Client: My target is the bacterial HopJ type III effector protein: MTQELLKQLQSGTAKFADVIAFIDARYHHTPTAFSNGQQHNAATENQGSAKVFSFAQLNNLDRSQTLSLFAEHYAAVLATPEATDHQNIRQFMQHGWDGIRIKFEGSALTAK

My starting nanobody is: QWQLVESGGGLVQAGGSLRLSCTASGFTFSEYNMGWYRQTAGNEREWVALIFVGGTIAYADSVKGRFTISRDNAKNTVYLQMNSLKPEDTAVYYCTAHDLLENDNPEDRYWGQGTPVTVSS

How does it sit on the target?

Consultant: It has no reliable placement. The structures and outcomes here are computed predictions, so experiments might show something different. Numbering runs sequentially along each chain, without an antibody scheme.

Client: What is the expected outcome of giving the binder tyrosine in place of Thr56 in CDR2 and asparagine in place of Asp104 in CDR3?

Consultant: Probably diminished binding. One replacement adds bulk and the other removes a charge, but neither design settles into a dependable pose, so contacts cannot explain it. The start remains the working design.

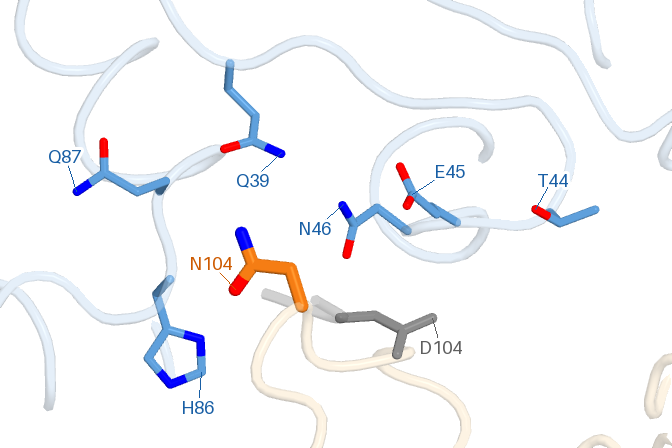
Asparagine in place of Asp104 near target Asn46 and Gln87, with the old side chain gray, the new one orange and target residues blue. Dashes in these pictures mark polar contacts in a single prediction; the text goes by what most predictions agree on, which may be fewer bonds.

Client: Does a variant with aspartate in place of Asn103 and lysine in place of Arg109, both in CDR3, outperform the working design?

Consultant: It does, by a large predicted margin, and becomes the working design. A defined pose appears, with Asp103 resting against and hydrogen-bonding to target His86, a natural partner for a carboxylate. Lys109 makes no lasting contact, though this pair alone cannot assign credit.

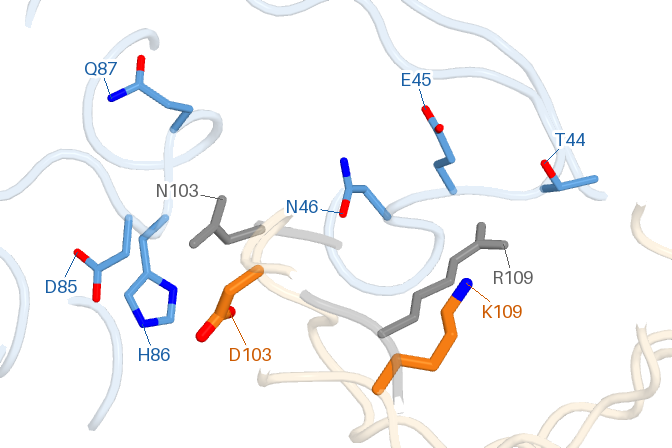
Aspartate in place of Asn103 and lysine in place of Arg109, with target Thr44 and His86.

Client: Do phenylalanine in place of Leu50 in CDR2 and isoleucine in place of Leu100 in CDR3 make a better binder?

Consultant: No, a far worse one, as modelled. Position 50 still meets target Thr44. Leu100 covers target Phe16, Ala17 and Ile20, whereas isoleucine keeps only Ile20. That lost coverage may outweigh a new contact between binder Glu102 and target Asn46, but either replacement could be responsible.

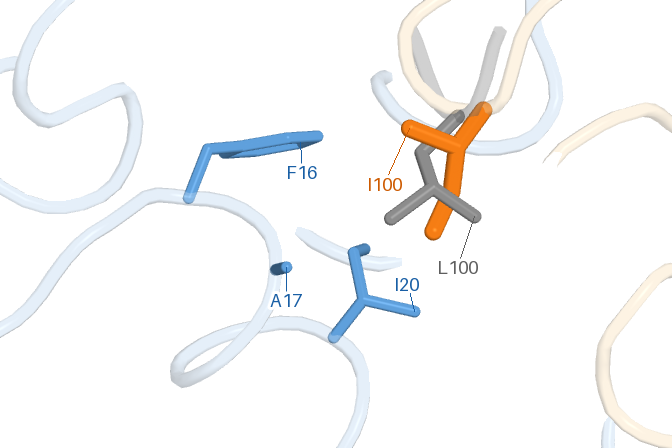
Isoleucine in place of Leu100, with target Phe16, Ala17 and Ile20.

Client: I only have budget for variants that improve binding. Does threonine in place of Asp103 qualify?

Consultant: It doesn't; predicted binding goes down. Threonine still lies against target His86 but loses the hydrogen bond, while binder Glu102 picks up target Asn46. Aspartate's negative charge may suit this spot better than a neutral polar group.

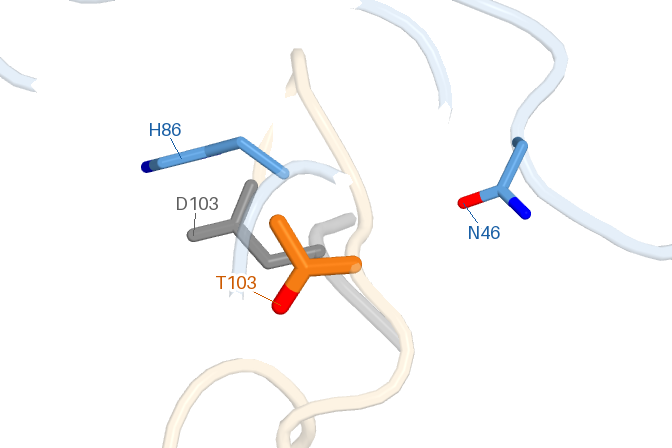
Threonine in place of Asp103, with target Asn46 and His86.

Client: Is binding better with serine in place of Leu101 in CDR3, or not?

Consultant: It's predicted to be far worse. Leu101 nestles against target Phe16, Ser49, Phe70 and His73, a largely aromatic pocket. Small, polar serine presumably cannot fill it, and the pose becomes uncertain.

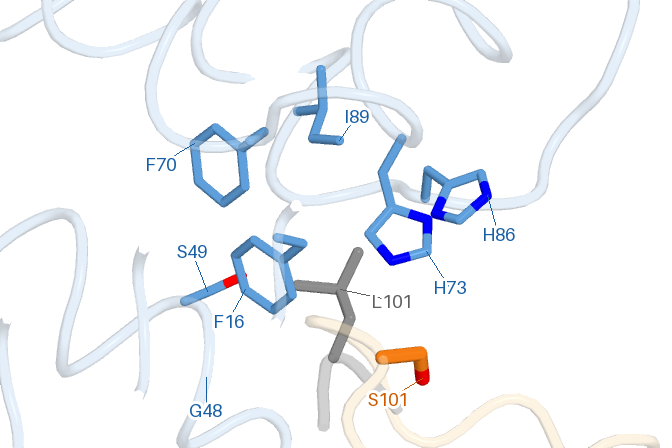
Serine in place of Leu101, with target Phe16, Ser49, Phe70 and His73.

Client: I'm curious whether asparagine in place of Gly54 in CDR2, with valine in place of Leu101, leaves the target bound more firmly.

Consultant: No, far less firmly in the prediction, with no reliable placement. Gly54 only grazes target Asp24, and a side chain there might crowd the target or strain the loop. Valine stays hydrophobic but may be too short for the aromatic pocket. The effects aren't separable.

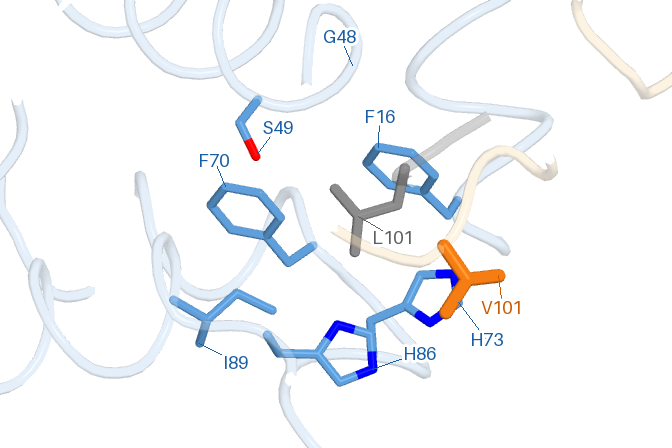
Valine in place of Leu101, laid onto the earlier design's pose, with target Phe16, Phe70 and His73.

Client: What should I expect from asparagine in place of Gly54 with glutamine in place of Thr56?

Consultant: Greatly diminished binding is predicted. Thr56 hydrogen-bonds to the backbone of target His29 and lies against that residue and Pro31. Longer glutamine may not fit there, and the variant has no trustworthy pose. Asn54 again comes with a partner, so its own effect is unknown.

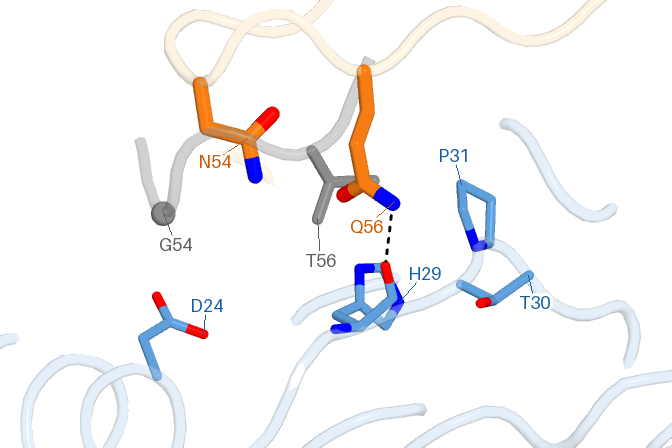
Glutamine in place of Thr56 and asparagine in place of Gly54, with target Asp24, His29 and Pro31.

Client: Is it correct that isoleucine in place of Leu50, with threonine in place of Leu101, outperforms the working design?

Consultant: No, it is predicted to underperform badly. The leucines contact target Thr44 and the aromatic pocket respectively, and no clear pose survives their replacement. Threonine may share serine's drawbacks at 101, although Ile50 could contribute.

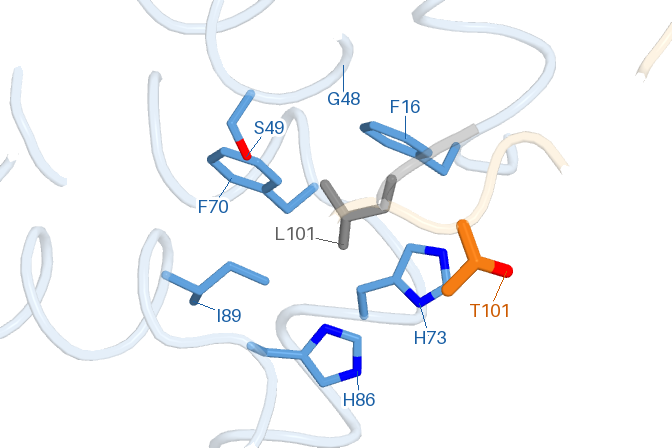
Threonine in place of Leu101, with target Phe16, Phe70 and His73.

Client: Does arginine in place of Lys109 make this a better binder?

Consultant: Yes, by the prediction, and it is carried forward. Arginine brushes target Thr44 where lysine has no consistent partner, a thin explanation for the gain. With this starting residue restored, Asp103 is the only difference from the start, so it earns the credit for the earlier jump.

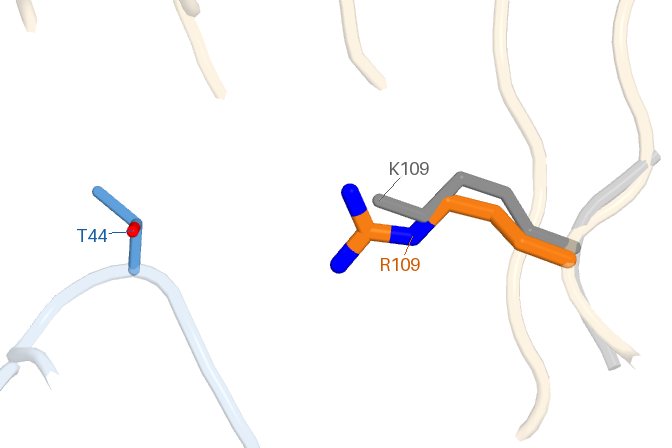
Arginine in place of Lys109, with target Thr44.

Client: Does lysine in place of Leu100 qualify for my budget?

Consultant: It doesn't; computed binding falls sharply, and the pose is no longer dependable. Target Phe16, Ala17 and Ile20 offer leucine a nonpolar surface, probably a poor home for lysine's charged tip.

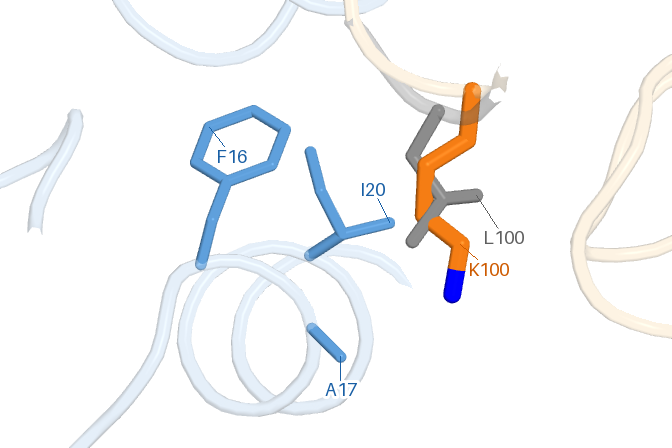
Lysine in place of Leu100, with target Phe16, Ala17 and Ile20.

Client: Is binding better with lysine in place of Asn105 in CDR3, or not?

Consultant: It's far worse, as modelled. Asn105 has no stable contact, and lysine merely skims target Asp85, yet the binder shifts. Its Val53, Leu101 and Glu102 gain contacts with target Lys51, Gly48 and Phe16 respectively. However, Leu100 loses target Ile20, and Leu101 loses target Phe16 and Phe70. Asn105 may help shape the loop for that hydrophobic packing.

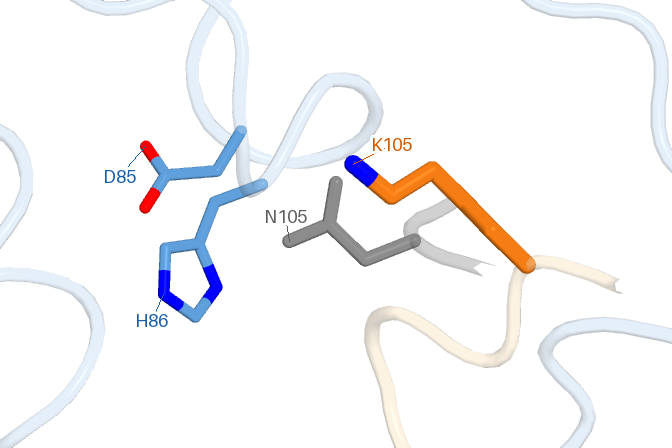
Lysine in place of Asn105, with target Asp85 and His86.

Client: I'd appreciate your insight on whether serine in place of Thr56 leaves the target bound more firmly.

Consultant: Yes, more firmly in the prediction, and this becomes the working design. Serine keeps a hydroxyl, hydrogen-bonding to target His29 and lying against it. Target Pro31, which threonine touches, now meets binder Ala58. The backbone of binder Val53 also gains a hydrogen bond to target Lys51, and Leu101 reaches target His86. Shedding a methyl group may let the binder settle closer.

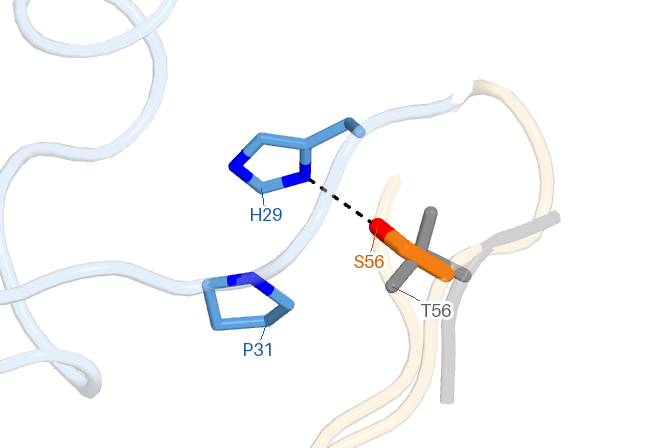
Serine in place of Thr56, with target His29 and Pro31.

Client: What is the expected outcome of histidine in place of Ser56 with asparagine in place of Asp104?

Consultant: Much weaker predicted binding, with no settled pose. A ring may be too bulky where serine meets target His29. Asp104 hydrogen-bonds to target Asn46 and the backbone of target Gln87, and a neutral amide may accept those bonds less well. Either change could be at fault.

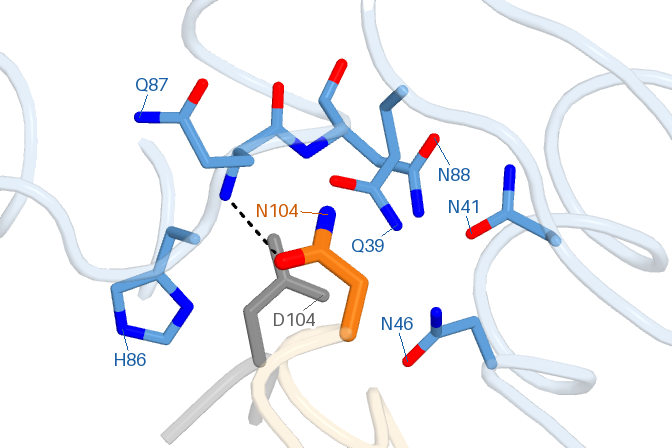
Asparagine in place of Asp104, with target Asn46 and Gln87.

Client: Is it correct that arginine in place of His98 in CDR3, with isoleucine in place of Leu101, outperforms the working design?

Consultant: Yes, it is predicted to, and both are carried forward. Arginine reaches the backbone of target Thr44 with a hydrogen bond, whereas histidine has no regular partner. Isoleucine matches leucine in size and keeps its contacts with target Phe16, Phe70, His73 and His86. The new bond is a plausible cause, but neither replacement appears alone.

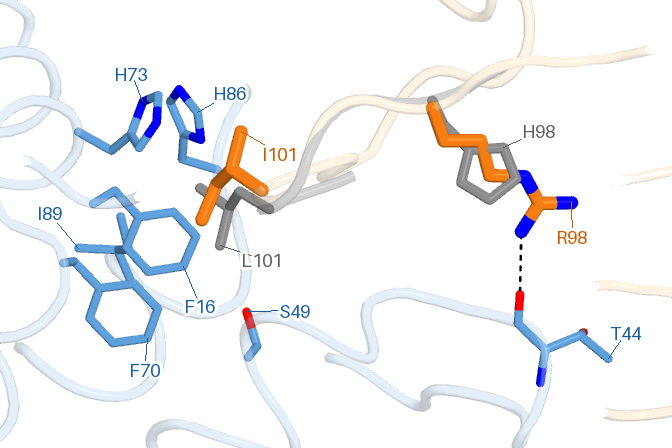
Isoleucine in place of Leu101 and arginine in place of His98, with target Phe16, Thr44, Phe70 and His73.

Client: Does tyrosine in place of Leu100 make this a better binder?

Consultant: No, a worse one, as computed. Tyrosine retains target Phe16 and Ala17 and hydrogen-bonds to the latter's backbone, but gives up Ile20. Binder Glu31 also loses target Ala17, and Arg98 loses its bond to target Thr44. The larger ring seems to disturb more than its hydroxyl repays.

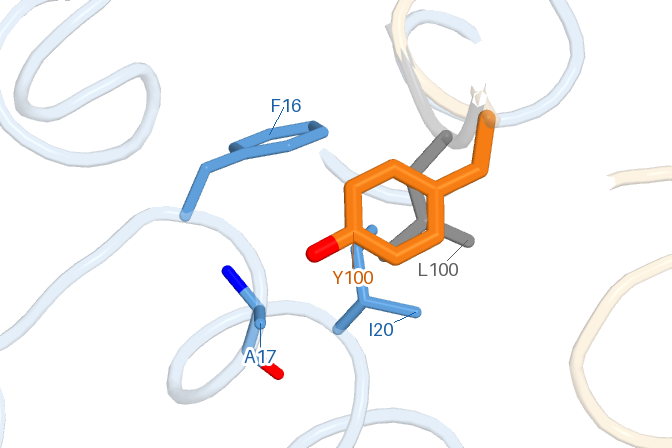
Tyrosine in place of Leu100, with target Phe16, Ala17 and Ile20.

Client: Does tyrosine in place of both Phe52 in CDR2 and Leu100 qualify for my budget?

Consultant: It doesn't; predicted binding drops steeply. Phe52 lies against target His29, Pro31 and Gln47, and tyrosine trades the His29 contact for a hydrogen bond to the backbone of target Ala43. The losses seen with Tyr100 alone recur, although Asp103 regains a bond to target His86 that the working design lacks. Extra hydrogen bonds apparently don't make up for lost packing.

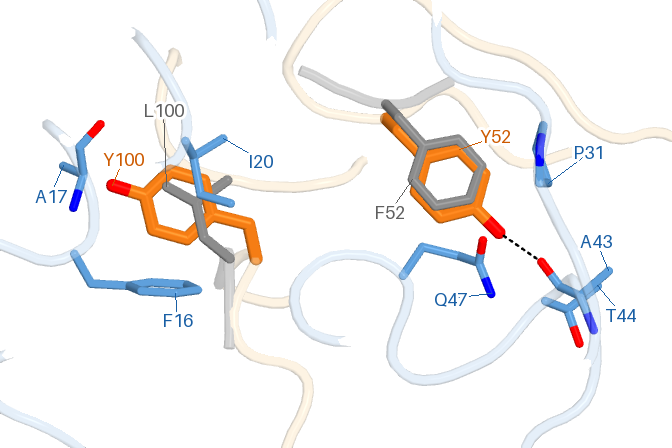
Tyrosine in place of Phe52 and Leu100, with target Phe16, Ala17, Pro31, Ala43 and Gln47.

Client: Is binding better with aspartate in place of Leu100, or not?

Consultant: It's expected to be worse. Aspartate leaves the nonpolar patch and forms a salt bridge with target Lys51, but sits near the like charge of target Asp24. The binder moves: Glu102 gains target Phe16 and Ser49, while Ile101 loses target Phe16 and Phe70, and Glu31 loses target Ala17. The salt bridge looks like a poor exchange for those contacts.

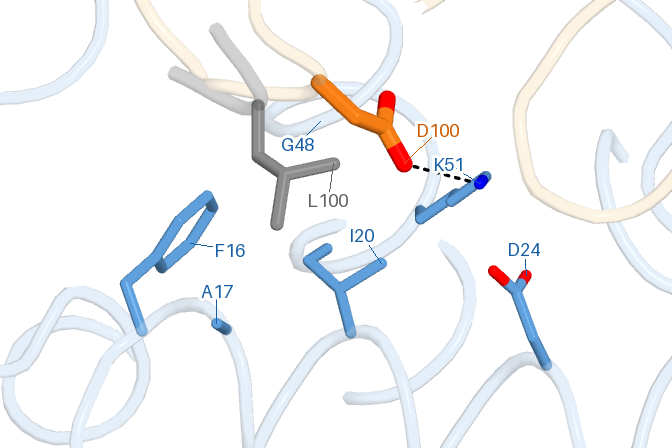
Aspartate in place of Leu100, with target Phe16, Ile20, Asp24 and Lys51.

Client: I'm curious whether arginine in place of Phe52 leaves the target bound more firmly.

Consultant: No, far less firmly, as modelled. Arginine keeps target His29 and Gln47 but misses Pro31, whose ring is a good partner for an aromatic face. Binder Leu50 loses target Thr44 and Val53 loses its bond to target Lys51, though Glu102 gains target Gln47. Phenylalanine may help seat the whole of CDR2.

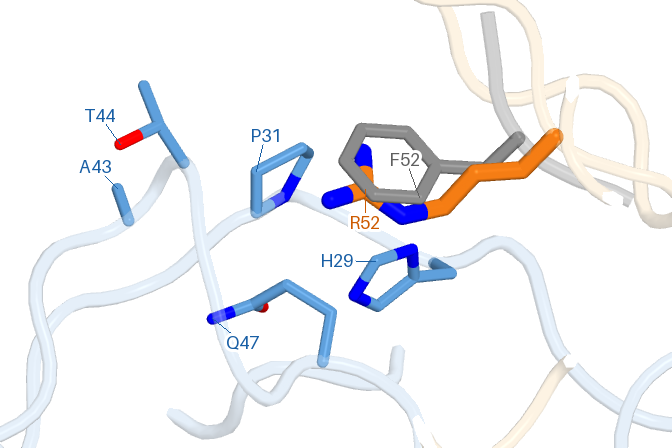
Arginine in place of Phe52, with target His29, Pro31 and Gln47.

Client: Which design comes out best overall?

Consultant: The one with Ser56, Arg98, Ile101 and Asp103, which has a well-defined interface and is predicted to bind far better than the start: QWQLVESGGGLVQAGGSLRLSCTASGFTFSEYNMGWYRQTAGNEREWVALIFVGGSIAYADSVKGRFTISRDNAKNTVYLQMNSLKPEDTAVYYCTARDLIEDDNPEDRYWGQGTPVTVSS

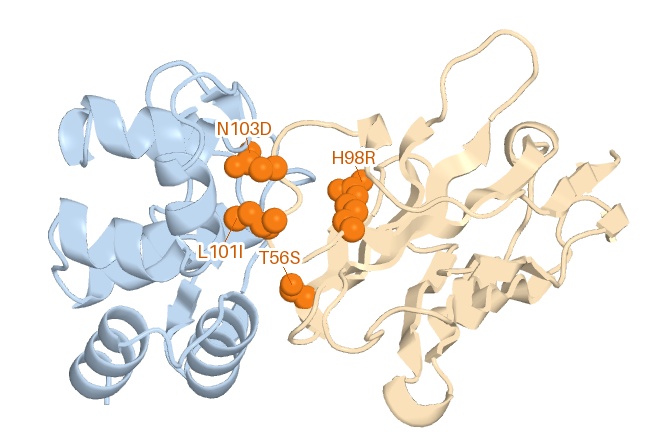
The whole final complex, with the target pale blue, the binder pale orange and side chains that differ from the start as orange spheres.

Client: So what does this target want from a binder?

Consultant: The predictions favor two hydrophobic anchors in CDR3: leucine at 100 over target Phe16, Ala17 and Ile20, and isoleucine or leucine at 101 in the aromatic pocket. Beside them, they favor aspartate at 103 against target His86, and probably at 104 against target Gln87, with Glu102 bonding to the backbone of target Asn46. Arginine suits 109 and probably 98, near target Thr44, which binder Trp47 and Leu50 also touch. In CDR2, they favor phenylalanine at 52 and a small hydroxyl side chain, preferably serine, at 56, both against target His29 and Pro31.

They argue against charge or extra bulk at 100, small or polar residues at 101, arginine at 52 and lysine at 105. Larger side chains at 54 and 56 also look risky, though that evidence comes only from paired replacements. A new polar bond is unlikely to pay if it costs hydrophobic packing.